Q: What is the target?

A: It is a protein annotated as phosphoenolpyruvate protein kinase, from a Gammaproteobacteria bacterium, possibly just one domain. Every structure and binding outcome here is computed, with none measured in an experiment.

Q: The target sequence is: MNHYLKRWQYLEIACRPQVWRRAIKTALLVGTLLMLINQGDLLMRMQLDRKTVLKIILTYLVPYLVSTTSSVAAIVEHERLAD

The starting antibody Fv, numbered sequentially along each chain, is: VH: QVQLQQSGADLVRPGASVKLSCTASGFTITDHPTHWVKQRPEQGLEWIGRIDAKDGETKYAPKFQDKATLTADTSSNTAYLQLSSLTSEDTAVYYCGRIGYRSSWGQGTTLTVSS VL: DIVMTQSQKLMSTSVGDRVSITCKASQIVEVFLAWYQQKPGQSPKPLIYLASLRYTGVPDRFTGSGSGTDFTLTINNVQSDDLADYFCLQYDDLPYTFGAGTKLELK

Where is the site?

A: It spans two largely helical stretches of the target, Y4 to Q18 and I75 to D83. Residues I label heavy or light are the antibody's, and the others are the target's.

Q: Is the heavy H32Y candidate predicted to outperform the starting parent sequence?

A: No, it underperforms. Heavy H32, in CDR-H1, hydrogen-bonds to D83 and rests against it. With tyrosine, the antibody cannot be placed reliably, perhaps because the longer side chain fits that spot poorly.

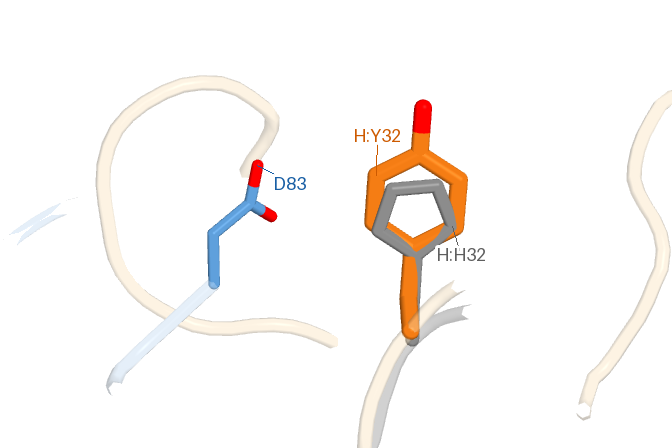
Heavy H32Y beside target D83, with the old side chain gray, the new one orange and target residues blue. In every panel, a dashed line is a polar contact in that particular model; a bond that most other predictions lack is treated as absent in the text.

Q: Do heavy H32R and light V31A together favour binding or disfavour it?

A: They are predicted to disfavour it. They replace the histidine bonded to D83 and shorten a CDR-L1 valine lying against R16 and I75. No dependable pose emerges, and either substitution could be responsible.

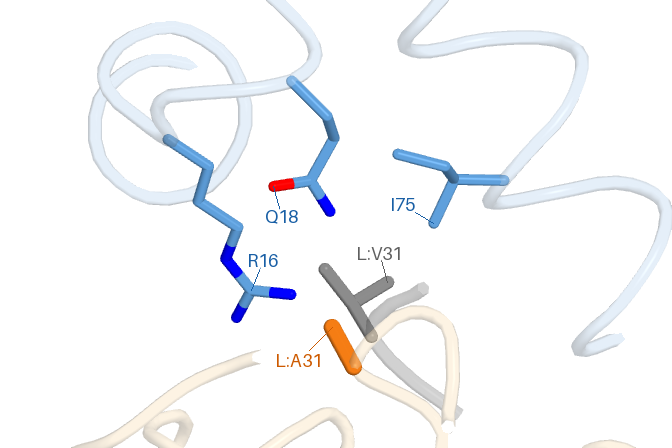
Light V31A with target R16, Q18 and I75.

Q: Is the antibody a worse binder after light L50G?

A: Yes, it is predicted to bind worse. Light L50, in CDR-L2, leans on E79 and makes a backbone hydrogen bond with R16. The glycine candidate's placement is uncertain; losing the side chain may loosen the loop.

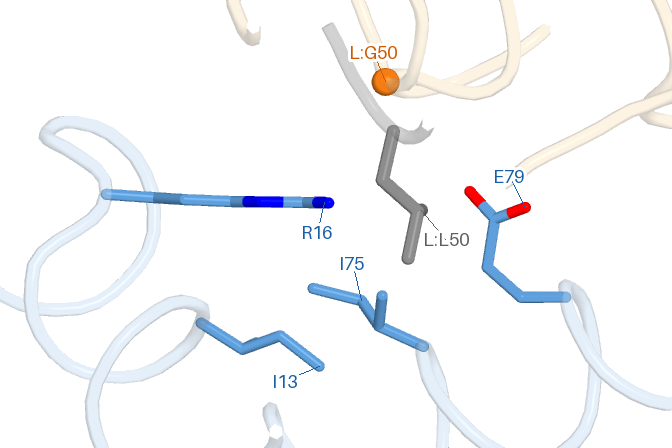
Light L50G with target I13, R16, I75 and E79.

Q: Is heavy I99P likely to hurt the interaction?

A: Yes, the prediction is that it hurts. Heavy I99 only grazes A82 and D83, yet proline leaves the pose unresolved. Its rigid backbone may distort CDR-H3.

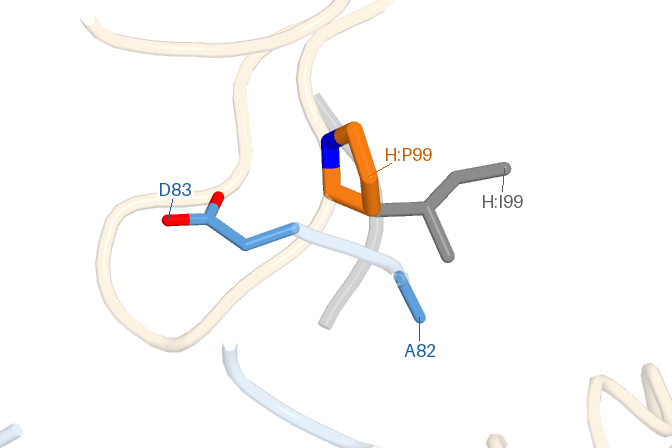
Heavy I99P near target A82 and D83.

Q: State whether heavy P33K is favourable or unfavourable for binding.

A: Favourable, as modelled. Proline in CDR-H1 simply sits against D83. Lysine keeps that contact, reaches L81 and hydrogen-bonds to its backbone. A long, positive side chain plausibly suits the target's acidic end. This candidate becomes the parent sequence.

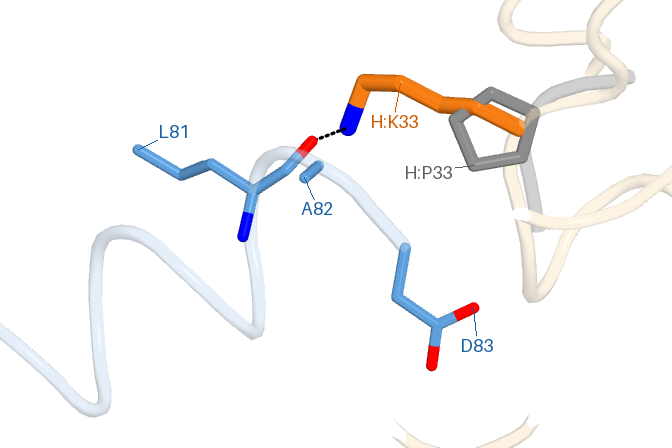
Heavy P33K with target L81, A82 and D83.

Q: Does the candidate with light L50V and light Y96G outperform the parent sequence?

A: No, it is predicted to underperform. Valine still meets E79 but lacks the bond to R16, and glycine gives up CDR-L3's faint contact with A82. Light L53 shifts from W8 and Q9 to I13, light S52 loses its bond to E12, and light G66's backbone bonds to R16. Neither substitution can be blamed alone.

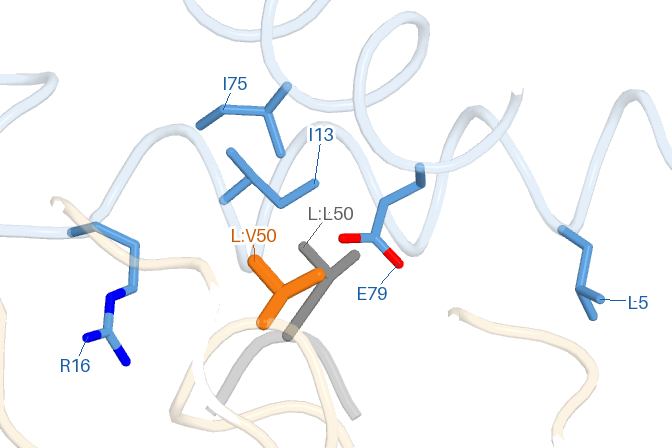
Light L50V with target L5, I13, R16, I75 and E79.

Q: Do heavy K33Y and light L50W favour binding or disfavour it?

A: They strongly disfavour it in the prediction. Aromatic rings replace the lysine bonded to L81 and the leucine against E79, and the complex has no trustworthy pose. Crowding is possible, but the two effects cannot be separated.

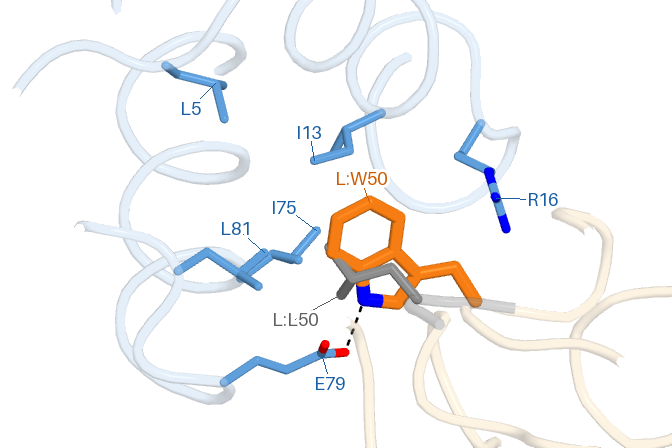
Light L50W with target L5, I13, R16, I75, E79 and L81.

Q: Is the antibody a worse binder after light S52A?

A: No, it is predicted to bind better. This CDR-L2 serine hydrogen-bonds to E12 and R16, whereas alanine only brushes them, and light V31 also loses contact with R16. The contacts do not explain the gain. The substitution joins the parent sequence.

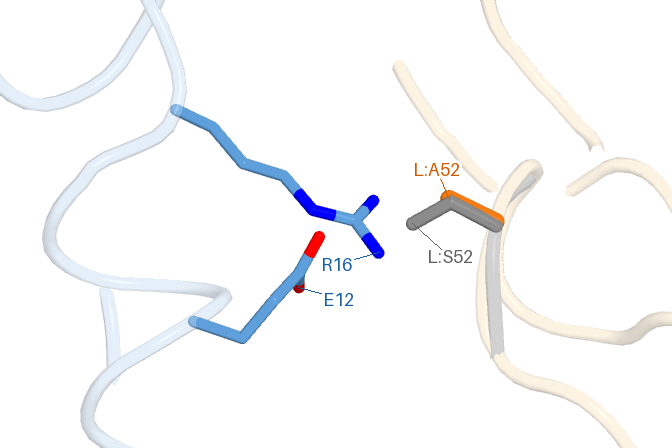
Light S52A beside target E12 and R16.

Q: Is heavy Y101I likely to hurt the interaction?

A: No, predicted binding stays about the same. Isoleucine preserves this CDR-H3 position's contacts with Y4 and L5 and its backbone bond to E79, though it no longer nestles against E79, and light Y91 loses A82. The ring seems dispensable, but the parent sequence stands.

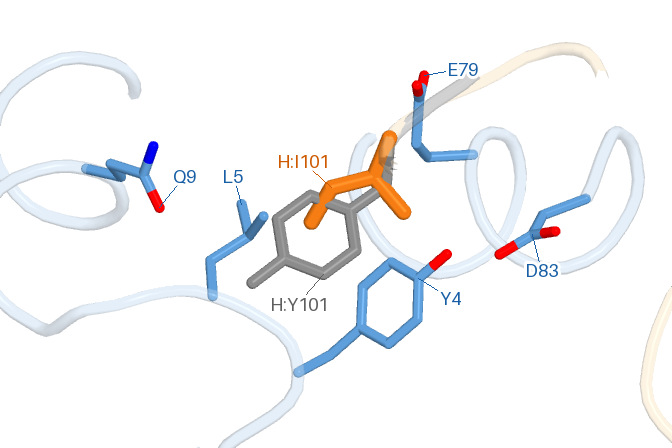
Heavy Y101I with target Y4, L5, Q9, E79 and D83.

Q: State whether heavy G100T is favourable or unfavourable.

A: Neither; it looks neutral in the prediction. The CDR-H3 glycine hardly reaches E79, while threonine contacts E79, A82 and D83 and hydrogen-bonds to D83. Heavy K33 gains a backbone bond with D83, and light Y91 loses A82. The added contacts bring no clear benefit, so glycine stays.

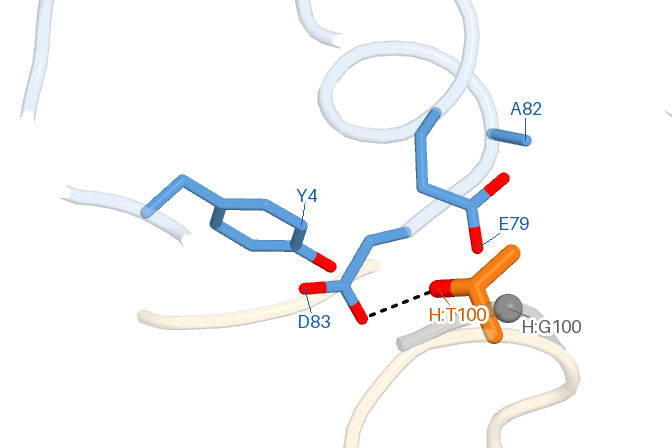
Heavy G100T with target Y4, E79, A82 and D83.

Q: Does the light Y91F candidate outperform the parent sequence?

A: No, it is predicted to underperform. This CDR-L3 tyrosine hydrogen-bonds to E79 and lies against E79 and A82. Phenylalanine retains only the packing with E79. Although light L50 picks up I75 and light Y96 picks up A82, the missing hydroxyl probably matters more.

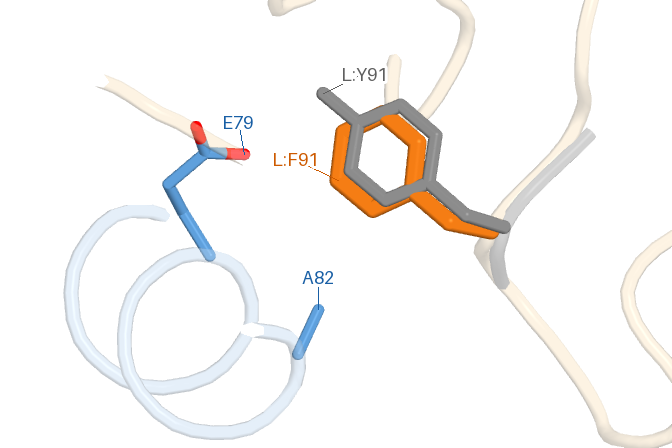
Light Y91F beside target E79 and A82.

Q: Do heavy R102H and light L53F favour binding or disfavour it?

A: They are predicted to favour it. The CDR-H3 arginine has no lasting target contact, whereas histidine meets D83 and hydrogen-bonds to it. In CDR-L2, phenylalanine's broader surface adds I13 to leucine's contacts with W8, Q9 and E12. Heavy K33 also gains a backbone bond with D83. Either substitution could drive the gain, and both enter the parent sequence.

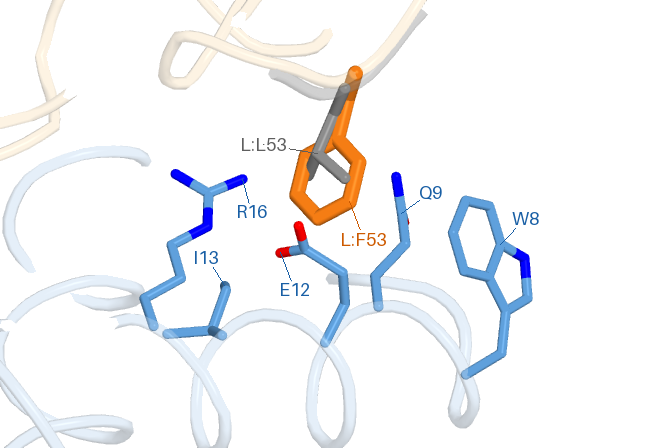
Light L53F with target W8, Q9, E12, I13 and R16.

Q: Is this new parent sequence a worse binder after heavy Y101I?

A: No, it is predicted to bind about the same. Isoleucine keeps Y4 and the backbone bond to E79 but lets go of L5, while heavy K33 settles against L81. Tyrosine is retained.

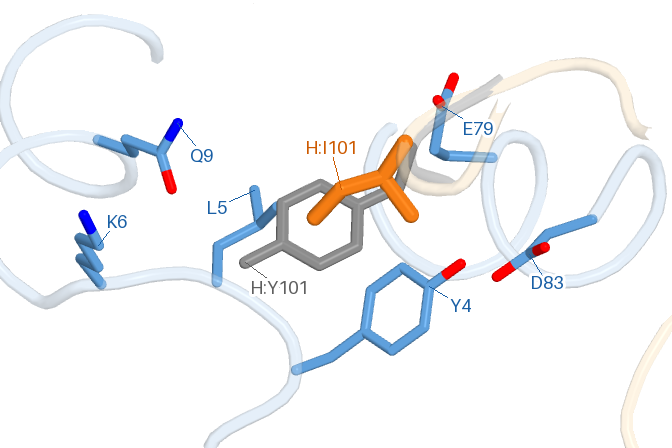
Heavy Y101I with target Y4, L5, K6, Q9, E79 and D83.

Q: Are heavy K33Y and light A52S likely to hurt the interaction?

A: Yes, they are predicted to hurt it greatly. Tyrosine lies against L81 and D83 and keeps the backbone bond with D83, but loses lysine's charge and its bond to L81. Serine bonds to R16 again, light Y91 adds a backbone bond with H78, and light F53 loses W8. Both candidates with heavy K33Y fare far worse, which casts suspicion on it, but neither isolates it.

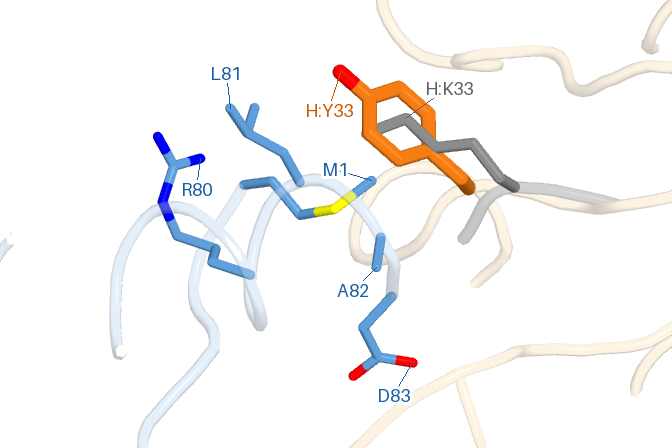
Heavy K33Y with target M1, R80, L81, A82 and D83.

Q: State whether heavy Y101I with light D92Y is favourable or unfavourable.

A: Neither; the pair is computed to be about neutral. Isoleucine again keeps Y4 and the E79 bond while losing L5. Light position 92, in CDR-L3, bonds to H78 through the backbone with either residue, which may explain its tolerance. Heavy K33 gains contact with L81, light E30 with Q18, and light Y91 a backbone bond with H78. Neither substitution is kept.

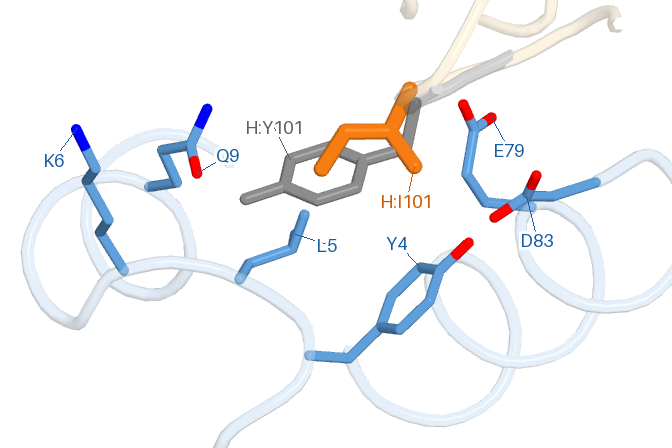
Heavy Y101I with target Y4, L5, K6, Q9, E79 and D83.

Q: Does the light Y96F candidate outperform the parent sequence?

A: No, they are predicted to perform alike. Either ring only skims A82, so the hydroxyl seems to matter little here. Light D92 gains a hydrogen bond to H78, but the parent sequence is unchanged.

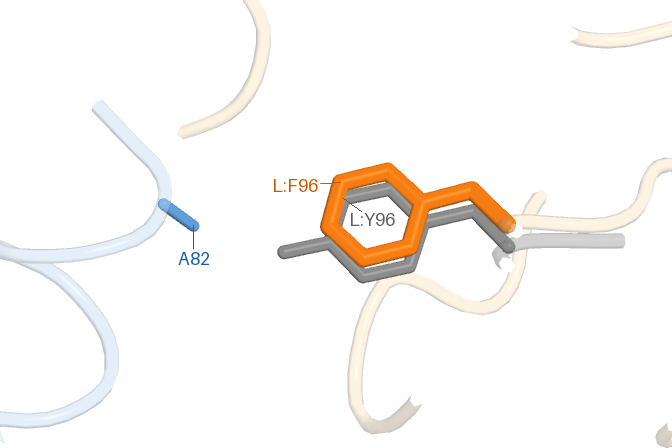
Light Y96F near target A82.

Q: Which design is best overall?

A: The one carrying heavy P33K and R102H with light S52A and L53F. It is predicted to bind far better than the start, with moderate confidence in the modelled interface.

Its sequence is: VH: QVQLQQSGADLVRPGASVKLSCTASGFTITDHKTHWVKQRPEQGLEWIGRIDAKDGETKYAPKFQDKATLTADTSSNTAYLQLSSLTSEDTAVYYCGRIGYHSSWGQGTTLTVSS VL: DIVMTQSQKLMSTSVGDRVSITCKASQIVEVFLAWYQQKPGQSPKPLIYLAAFRYTGVPDRFTGSGSGTDFTLTINNVQSDDLADYFCLQYDDLPYTFGAGTKLELK

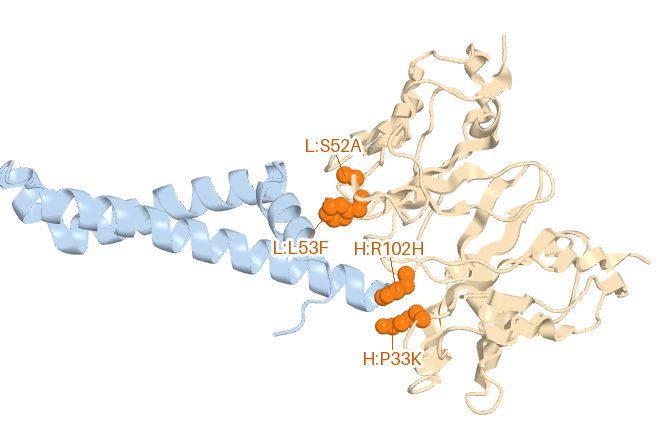
The final complex, with the target pale blue, the antibody pale orange and side chains that differ from the start as orange spheres.

Q: What does this target want from a binder?

A: The predictions favour hydrogen-bonding side chains around L81 to D83: heavy H32 and H102 for D83, heavy K33 for the L81 backbone and heavy H35 for the A82 backbone. E79 prefers light Y91 with its hydroxyl, and leucine at light 50. Light V31 and F32 cover I75, light Y49 bonds to Q9, and light F53 spreads over W8, Q9, E12 and I13, though its benefit appears only alongside heavy H102. Alanine is favoured over serine at light 52, while heavy 100 and 101 and light 92 and 96 tolerate some change.

The predictions argue against tyrosine at heavy 32, proline at heavy 99, glycine at light 50 and phenylalanine at light 91. Less certainly, since these come only in pairs, they discourage tyrosine at heavy 33, arginine at heavy 32 and valine or tryptophan at light 50. Extra contacts alone do not reliably improve predicted binding.